# A nanobody against centrosomal protein of 72 kDa

The target is centrosomal protein of 72 kDa: ELRSLSIPGTYQEKITHLGHSLMHLTGLKSLDLSRNSLVSLEGIQFLAALESLNLYYNCISSLAEVFRLHTLPALVDVDLRLNPVGKAESDYRLFVVHLLPGLRRLDDRPVRASEREASRLCFAAEDSLDSTEGIPDARSLV

The starting nanobody, numbered sequentially along its chain: EVQLVESGGGLVQAGGSLRLSCVASGIILSNNWNAWYRQPPGNERDWVATIANTRKLYADSVKGRFTVSRDNAKNTLYLQMNSLEPEDTATYYCWDKKNKIWGQGTLVTVSS

The predicted pose of the binder on its target:
Amino acid sequence: ELRSLSIPGTYQEKITHLGHSLMHLTGLKSLDLSRNSLVSLEGIQFLAALESLNLYYNCISSLAEVFRLHTLPALVDVDLRLNPVGKAESDYRLFVVHLLPGLRRLDDRPVRASEREASRLCFAAEDSLDSTEGIPDARSLV
Amino acid sequence: EVQLVESGGGLVQAGGSLRLSCVASGIILSNNWNAWYRQPPGNERDWVATIANTRKLYADSVKGRFTVSRDNAKNTLYLQMNSLEPEDTATYYCWDKKNKIWGQGTLVTVSS
């Protein structure tokens, strides 16, 4: 009954896709895939018990792939440093914080309460912005 | 009661188009994250597309062929599906992140 798996990439072997290779590891809590060449997180959804995911130094370039992490209800620690998505998307960190409400650490830093509040304002402000007419233009407050 | 109701599924020839609708009642879809998923026969439910406030995200298998959109006045989520392939055959489900609810699904069958 495997609870932790570490498969960091080497110069000679890099993983590019998960496929179904991990589908049987439903009790896995910690997965290290650092320093690979992953372009997709398809297949990650099978790891329903996963708490810690290390994707340091991979090739994830879009929020569409990051979105796939929402299927992991136990996920509390994610490292996506040195993936193209971090440079490509200006709201990347707040996107992940909002996507994963249980997340406690992202990119080797704690998720702060101020970031969680900012993520709500950025991505789910519907309930708090239901005021009407006459709201000052944000430009007039600058 | 809070619910999501999908419609617009049916039988279509390969290369054809369909537009799916998901009408929400008891909740407001705007400024929220909503998604389409699909479940091919005998397989697991797969993510298709998401509208996250103003961002639209797509699975690689549908990018360029499918478009997600939302009409806030009608509280309705849409999926425009063009250039359909037999591999797109599935039951399509609407999902709301805030309330964590699913619709009951609408079947799309793409014949060759």

All structures here are computed, so every effect on binding is a prediction rather than a measurement.

## CDR1 and CDR2 near the target's 124–127 segment

The first trial changes binder isoleucine 28, a CDR1 residue with no steady target contact, to methionine. The predicted effect on binding is essentially neutral, and the starting sequence remains the working design. Methionine also finds no lasting partner, which probably explains the indifference.

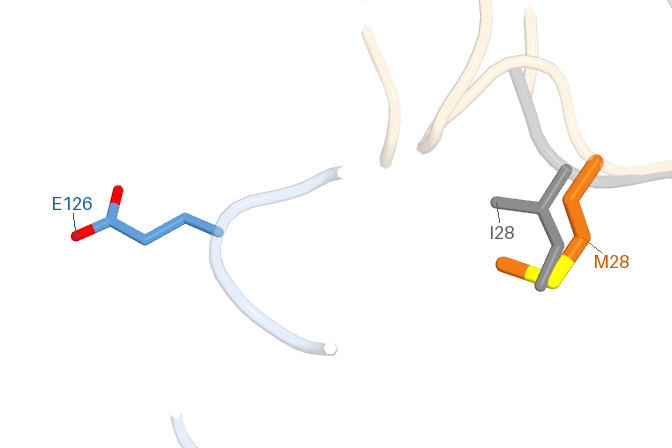
Isoleucine 28 to methionine near target Glu126, with the old side chain gray, the new one orange and target residues blue. The close-ups each come from a single predicted structure, whose polar contacts are dashed; the discussion ignores those that don't recur across predictions.

Next come asparagine 31 to glycine in CDR1 and threonine 54 to arginine in CDR2. Asn31 grazes target Ala124, Ala125 and Glu126, while Thr54 has no steady contact. With this pair, engagement is predicted to improve, and both replacements enter the working design. The Gly31 backbone hydrogen-bonds to target Asp127, and Arg54 brushes Glu126. A flexible backbone and a positive charge could each suit this acidic loop, but their contributions cannot be separated.

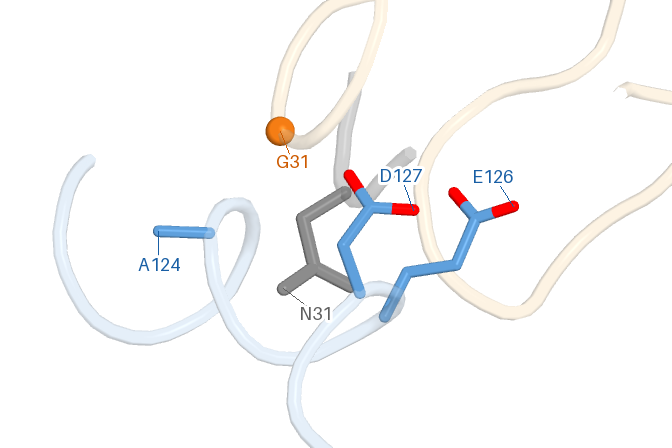
Asparagine 31 to glycine, with target Ala124, Glu126 and Asp127.

## CDR3 and the target's histidines

Binder lysine 97, which lies against target Leu99 and hydrogen-bonds to the backbone of target His98, goes to glutamine. One would expect this variant to bind far more weakly than the working design, and it is set aside. Glutamine only skims both residues. Lysine's long hydrocarbon stem and charged tip seem to provide a combination that the shorter, neutral amide cannot.

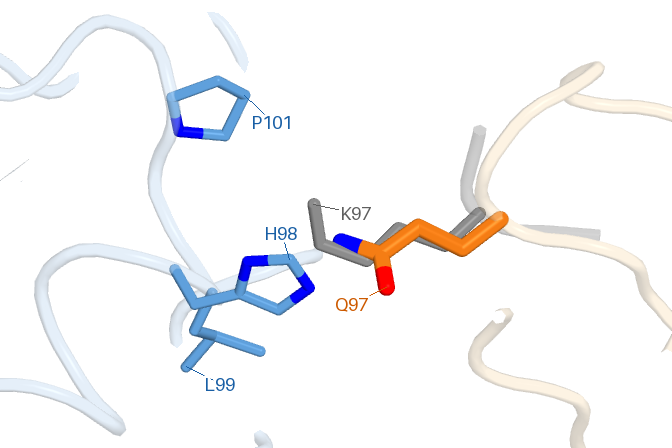
Lysine 97 to glutamine, with target His98, Leu99 and Pro101.

The following trial changes binder tryptophan 95, which rests on target His70, to leucine. The predicted effect is unfavorable, so tryptophan stays. Leucine scarcely reaches the histidine, suggesting that a broad ring covers it better. Binder Lys97 now meets His70 and shifts its hydrogen bond from target His98 to Leu99, while binder Arg55 gains contact with target Phe95, evidently without making up the loss.

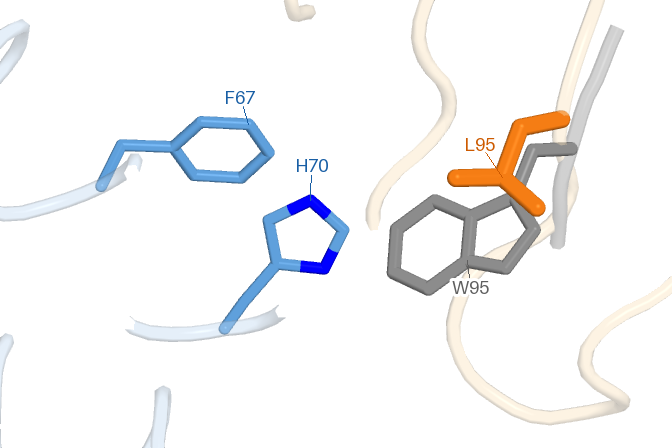
Tryptophan 95 to leucine, with target Phe67 and His70.

## Around target Phe123 and Glu126

In CDR2, asparagine 53 sits against target Phe123 and Glu126 and is changed to glycine. Modelled engagement is enhanced, and Gly53 joins the working design. Glycine only grazes target Phe123 and Ala125, and target Asp127 loses both its hydrogen bond to binder Gly31 and a salt bridge to binder Arg70. These contacts do not explain the gain, though glycine may relieve strain in the turn.

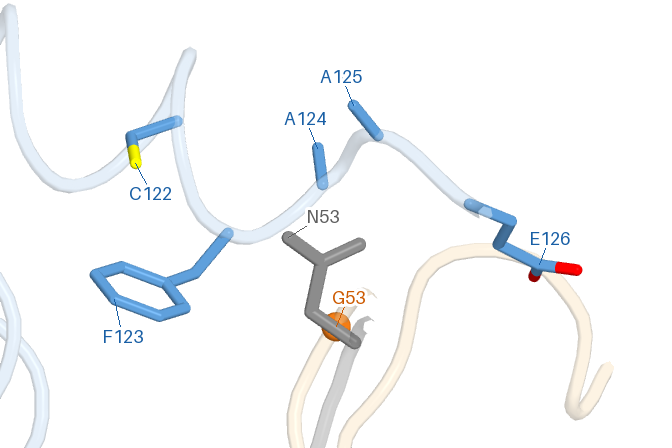
Asparagine 53 to glycine, with target Cys122 through Glu126.

The next trial pairs serine 30 to histidine with tryptophan 95 to asparagine. Binder Ser30 lightly touches target Glu126, and Trp95 covers target His70. The variant is expected to bind much more weakly, and neither replacement is kept. His30 hydrogen-bonds to Glu126 and leans on target Asp127, but Asn95 has no steady contact, and binder Lys97 loses its bond to target His98. Given the leucine result, removing the tryptophan is a plausible cause, although the effect of His30 alone is unknown.

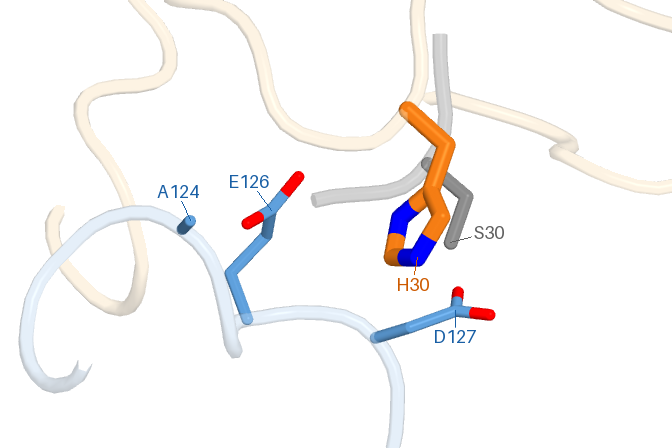
Serine 30 to histidine, with target Ala124, Glu126 and Asp127.

## The loops and the target's helical face

Binder glycine 53, in light contact with target Phe123 and Ala125, returns to asparagine, together with leucine 57 to isoleucine. Leu57, also in CDR2, nestles among target Leu63, Ala64, Phe67 and Phe95. The computed effect is strongly unfavorable, and the working design stands. Asn53 hydrogen-bonds to the backbone of Phe123 and Ala125, but Ile57 loses Ala64 and the binder shifts on the target. Undoing the earlier glycine gain probably contributes, and isoleucine's branch near the backbone may also fit poorly.

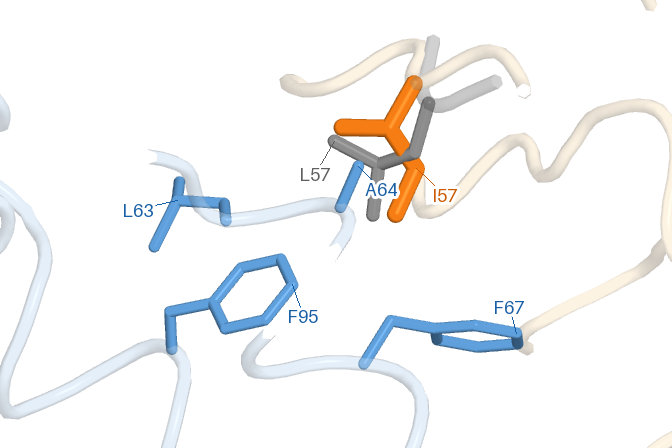
Leucine 57 to isoleucine, with target Leu63, Ala64, Phe67 and Phe95.

Binder glycine 31, whose backbone now hydrogen-bonds to target Glu126, is changed to valine. Engagement is predicted to be severely impaired, so glycine remains. Valine makes no steady contact, and the binder moves, with its Trp33 gaining a hydrogen bond to target His98. A branched side chain may prevent the loop shape that presents the backbone to the target.

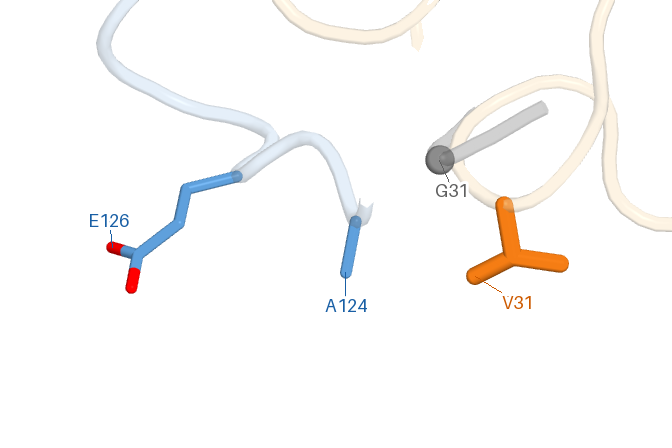
Glycine 31 to valine, with target Ala124 and Glu126.

In CDR2, threonine 50 lies against target Phe67 and goes to phenylalanine. One would expect much weaker binding, and the replacement is dropped. The ring reaches both Phe67 and target Phe95, and new contacts appear elsewhere. However, binder Arg55 loses target Leu63, Leu57 loses target Ala64, and Lys97 loses its bond to target His98. The extra bulk seems to displace neighbors that already fit well.

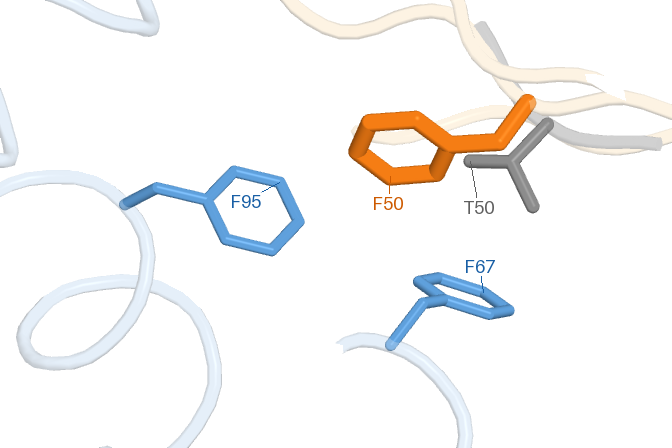
Threonine 50 to phenylalanine, with target Phe67 and Phe95.

Glycine 31 to proline is then combined with alanine 52 to proline. The binder's Gly31 backbone bonds to target Glu126, while Ala52 grazes target Phe95 and Phe123. The predicted effect is very unfavorable, and neither proline is retained. Pro31 only brushes target Ala124 and Asp127. Pro52 settles against Phe95, but binder Leu57 loses target Phe67. Proline restricts the backbone and lacks an amide hydrogen, so either replacement could distort its loop.

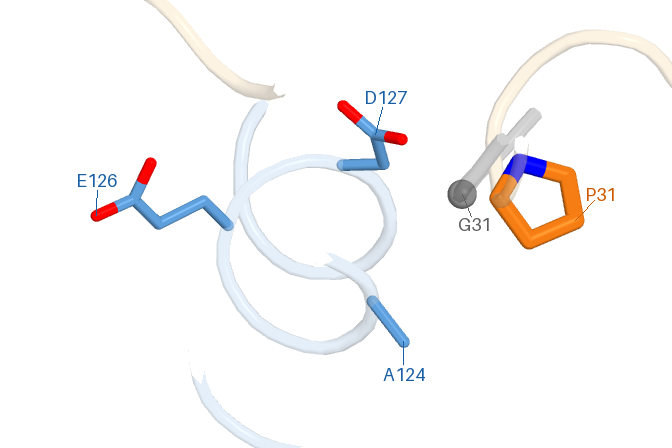
Glycine 31 to proline, with target Ala124, Glu126 and Asp127.

## Position 57 and its neighbors

Binder leucine 57, in its cluster of target Leu63, Ala64, Phe67 and Phe95, is changed to tryptophan. Modelled engagement falls sharply, and leucine stays. No reliable arrangement of the complex emerges, so the new contacts cannot be read. The indole is presumably too large for the space.

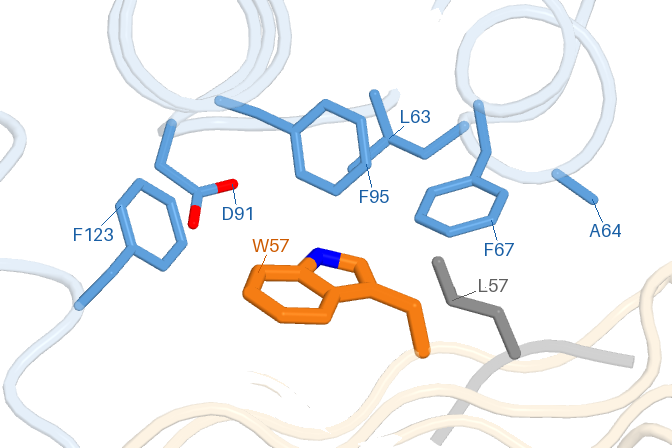
Leucine 57 to tryptophan, with target Leu63, Ala64, Phe67, Asp91, Phe95 and Phe123.

Another trial takes leucine 57, from the same nonpolar surroundings, to serine. This variant is expected to bind far more weakly and is discarded. Again the binder cannot be placed with confidence. A small polar side chain would probably leave the hydrophobic patch poorly filled.

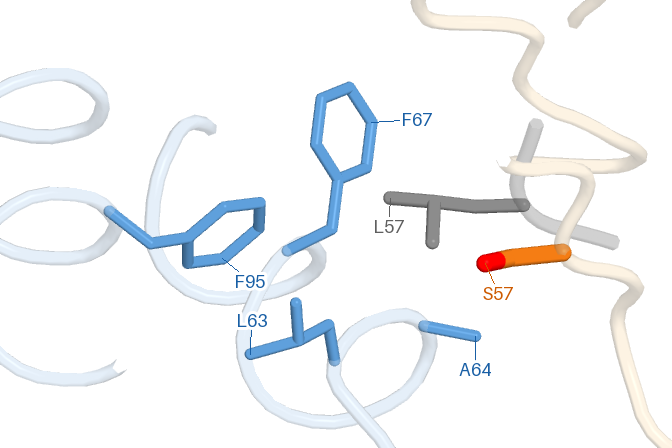
Leucine 57 to serine, with target Leu63, Ala64, Phe67 and Phe95.

Leucine 57 to methionine comes with arginine 54 to asparagine. Leu57 occupies the same cluster, and binder Arg54 skims target Ala125, Glu126, Asp127 and Asp130. The computed effect is strongly unfavorable, leaving the working design unchanged. Methionine keeps leucine's partners, while Asn54 only brushes Glu126. Losing a positive charge beside the acidic loop may matter, as may methionine's greater flexibility, but the trial isolates neither.

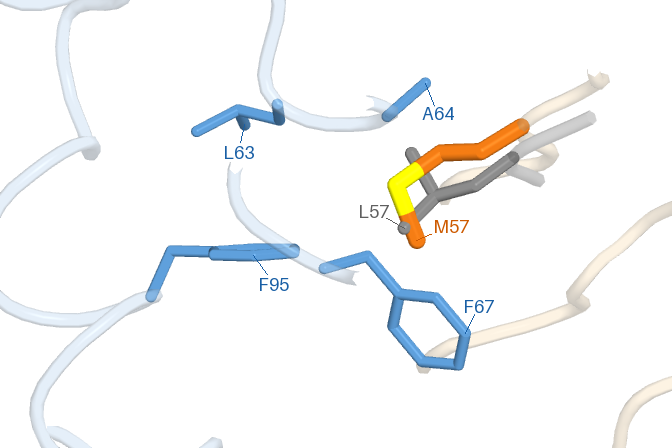
Leucine 57 to methionine, with target Leu63, Ala64, Phe67 and Phe95.

Binder tyrosine 58, which grazes target Ala64, goes to phenylalanine. Engagement is predicted to be roughly preserved, and the working design keeps tyrosine. Phenylalanine makes the same faint contact, so the hydroxyl appears to contribute little.

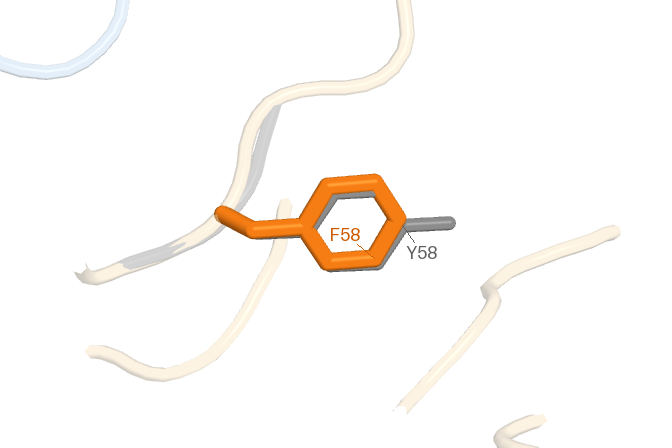
Tyrosine 58 to phenylalanine, with no target residue close enough to be drawn.

Next door, alanine 59 lightly touches target Arg68 and is changed to tryptophan. One would expect weaker binding, so alanine is kept. The large ring still only grazes Arg68, and binder Glu44 loses contact with target Phe46. Other trials lose that contact without harm, leaving the cause unclear.

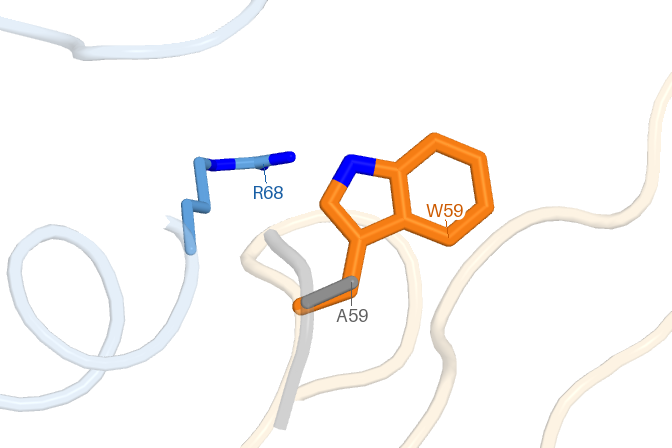
Alanine 59 to tryptophan, with target Arg68.

## CDR1 against the target's aromatic residues

Binder tryptophan 33, which lies against target Phe67, Phe95, His98, Leu99 and Phe123, goes to phenylalanine. The predicted effect is favorable, and Phe33 enters the working design. The smaller ring keeps these partners except Phe123, and binder Lys97 gains a hydrogen bond to the backbone of target Leu99. Binder Glu44 loses target Phe46, but binder Asp46 and Asp60 are no longer close to the like charges of target Glu42 and Glu65. A more compact aromatic ring may let the surfaces settle together better.

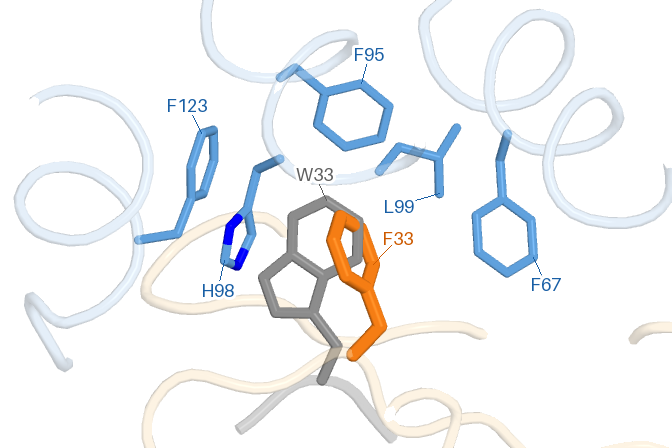
Tryptophan 33 to phenylalanine, with target Phe67, Phe95, His98, Leu99 and Phe123.

## The whole interface

The best design carries Gly31, Phe33, Gly53 and Arg54. It has a confidently modelled interface and is predicted to bind far better than the starting nanobody.

Its sequence is: EVQLVESGGGLVQAGGSLRLSCVASGIILSGNFNAWYRQPPGNERDWVATIAGRRKLYADSVKGRFTVSRDNAKNTLYLQMNSLEPEDTATYYCWDKKNKIWGQGTLVTVSS

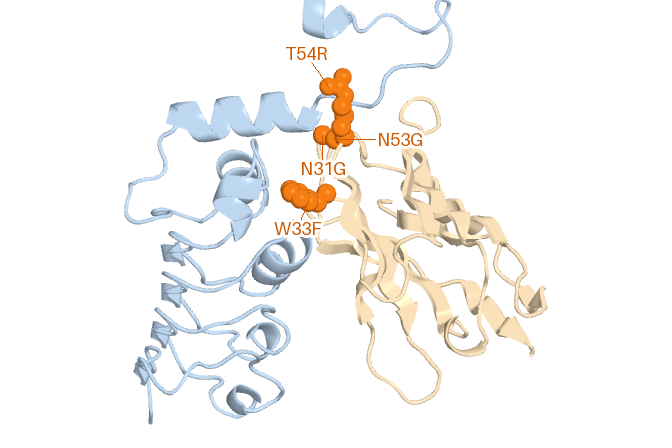
The final complex, with the target pale blue, the binder pale orange and side chains that differ from the start as orange spheres.

The predictions favor a closely fitted nonpolar center around target Phe67 and Phe95. On the binder, that means leucine at 57, phenylalanine over tryptophan at 33, and a small residue such as threonine at 50. Target His70 is best served by the broad ring of Trp95, and target Leu99 by the long, charged Lys97. Though never varied, binder Tyr37 hydrogen-bonds to His70, Trp47 covers target Ala64 and Phe67, and Arg55 forms salt bridges with target Glu89 and Asp91.

At the edge, the models favor glycine at binder positions 31 and 53, with the Gly31 backbone finally bonding to target His98. Arg54 rests on target Ala125, although its benefit is never tested alone, and binder Arg70 and Asn72 engage target Glu126. Positions 28 and 58 tolerate the conservative replacements tried. The predictions argue against large rings at 50, 57 or 59, serine at 57, valine at 31, the paired prolines at 31 and 52, and smaller side chains at 95 or 97.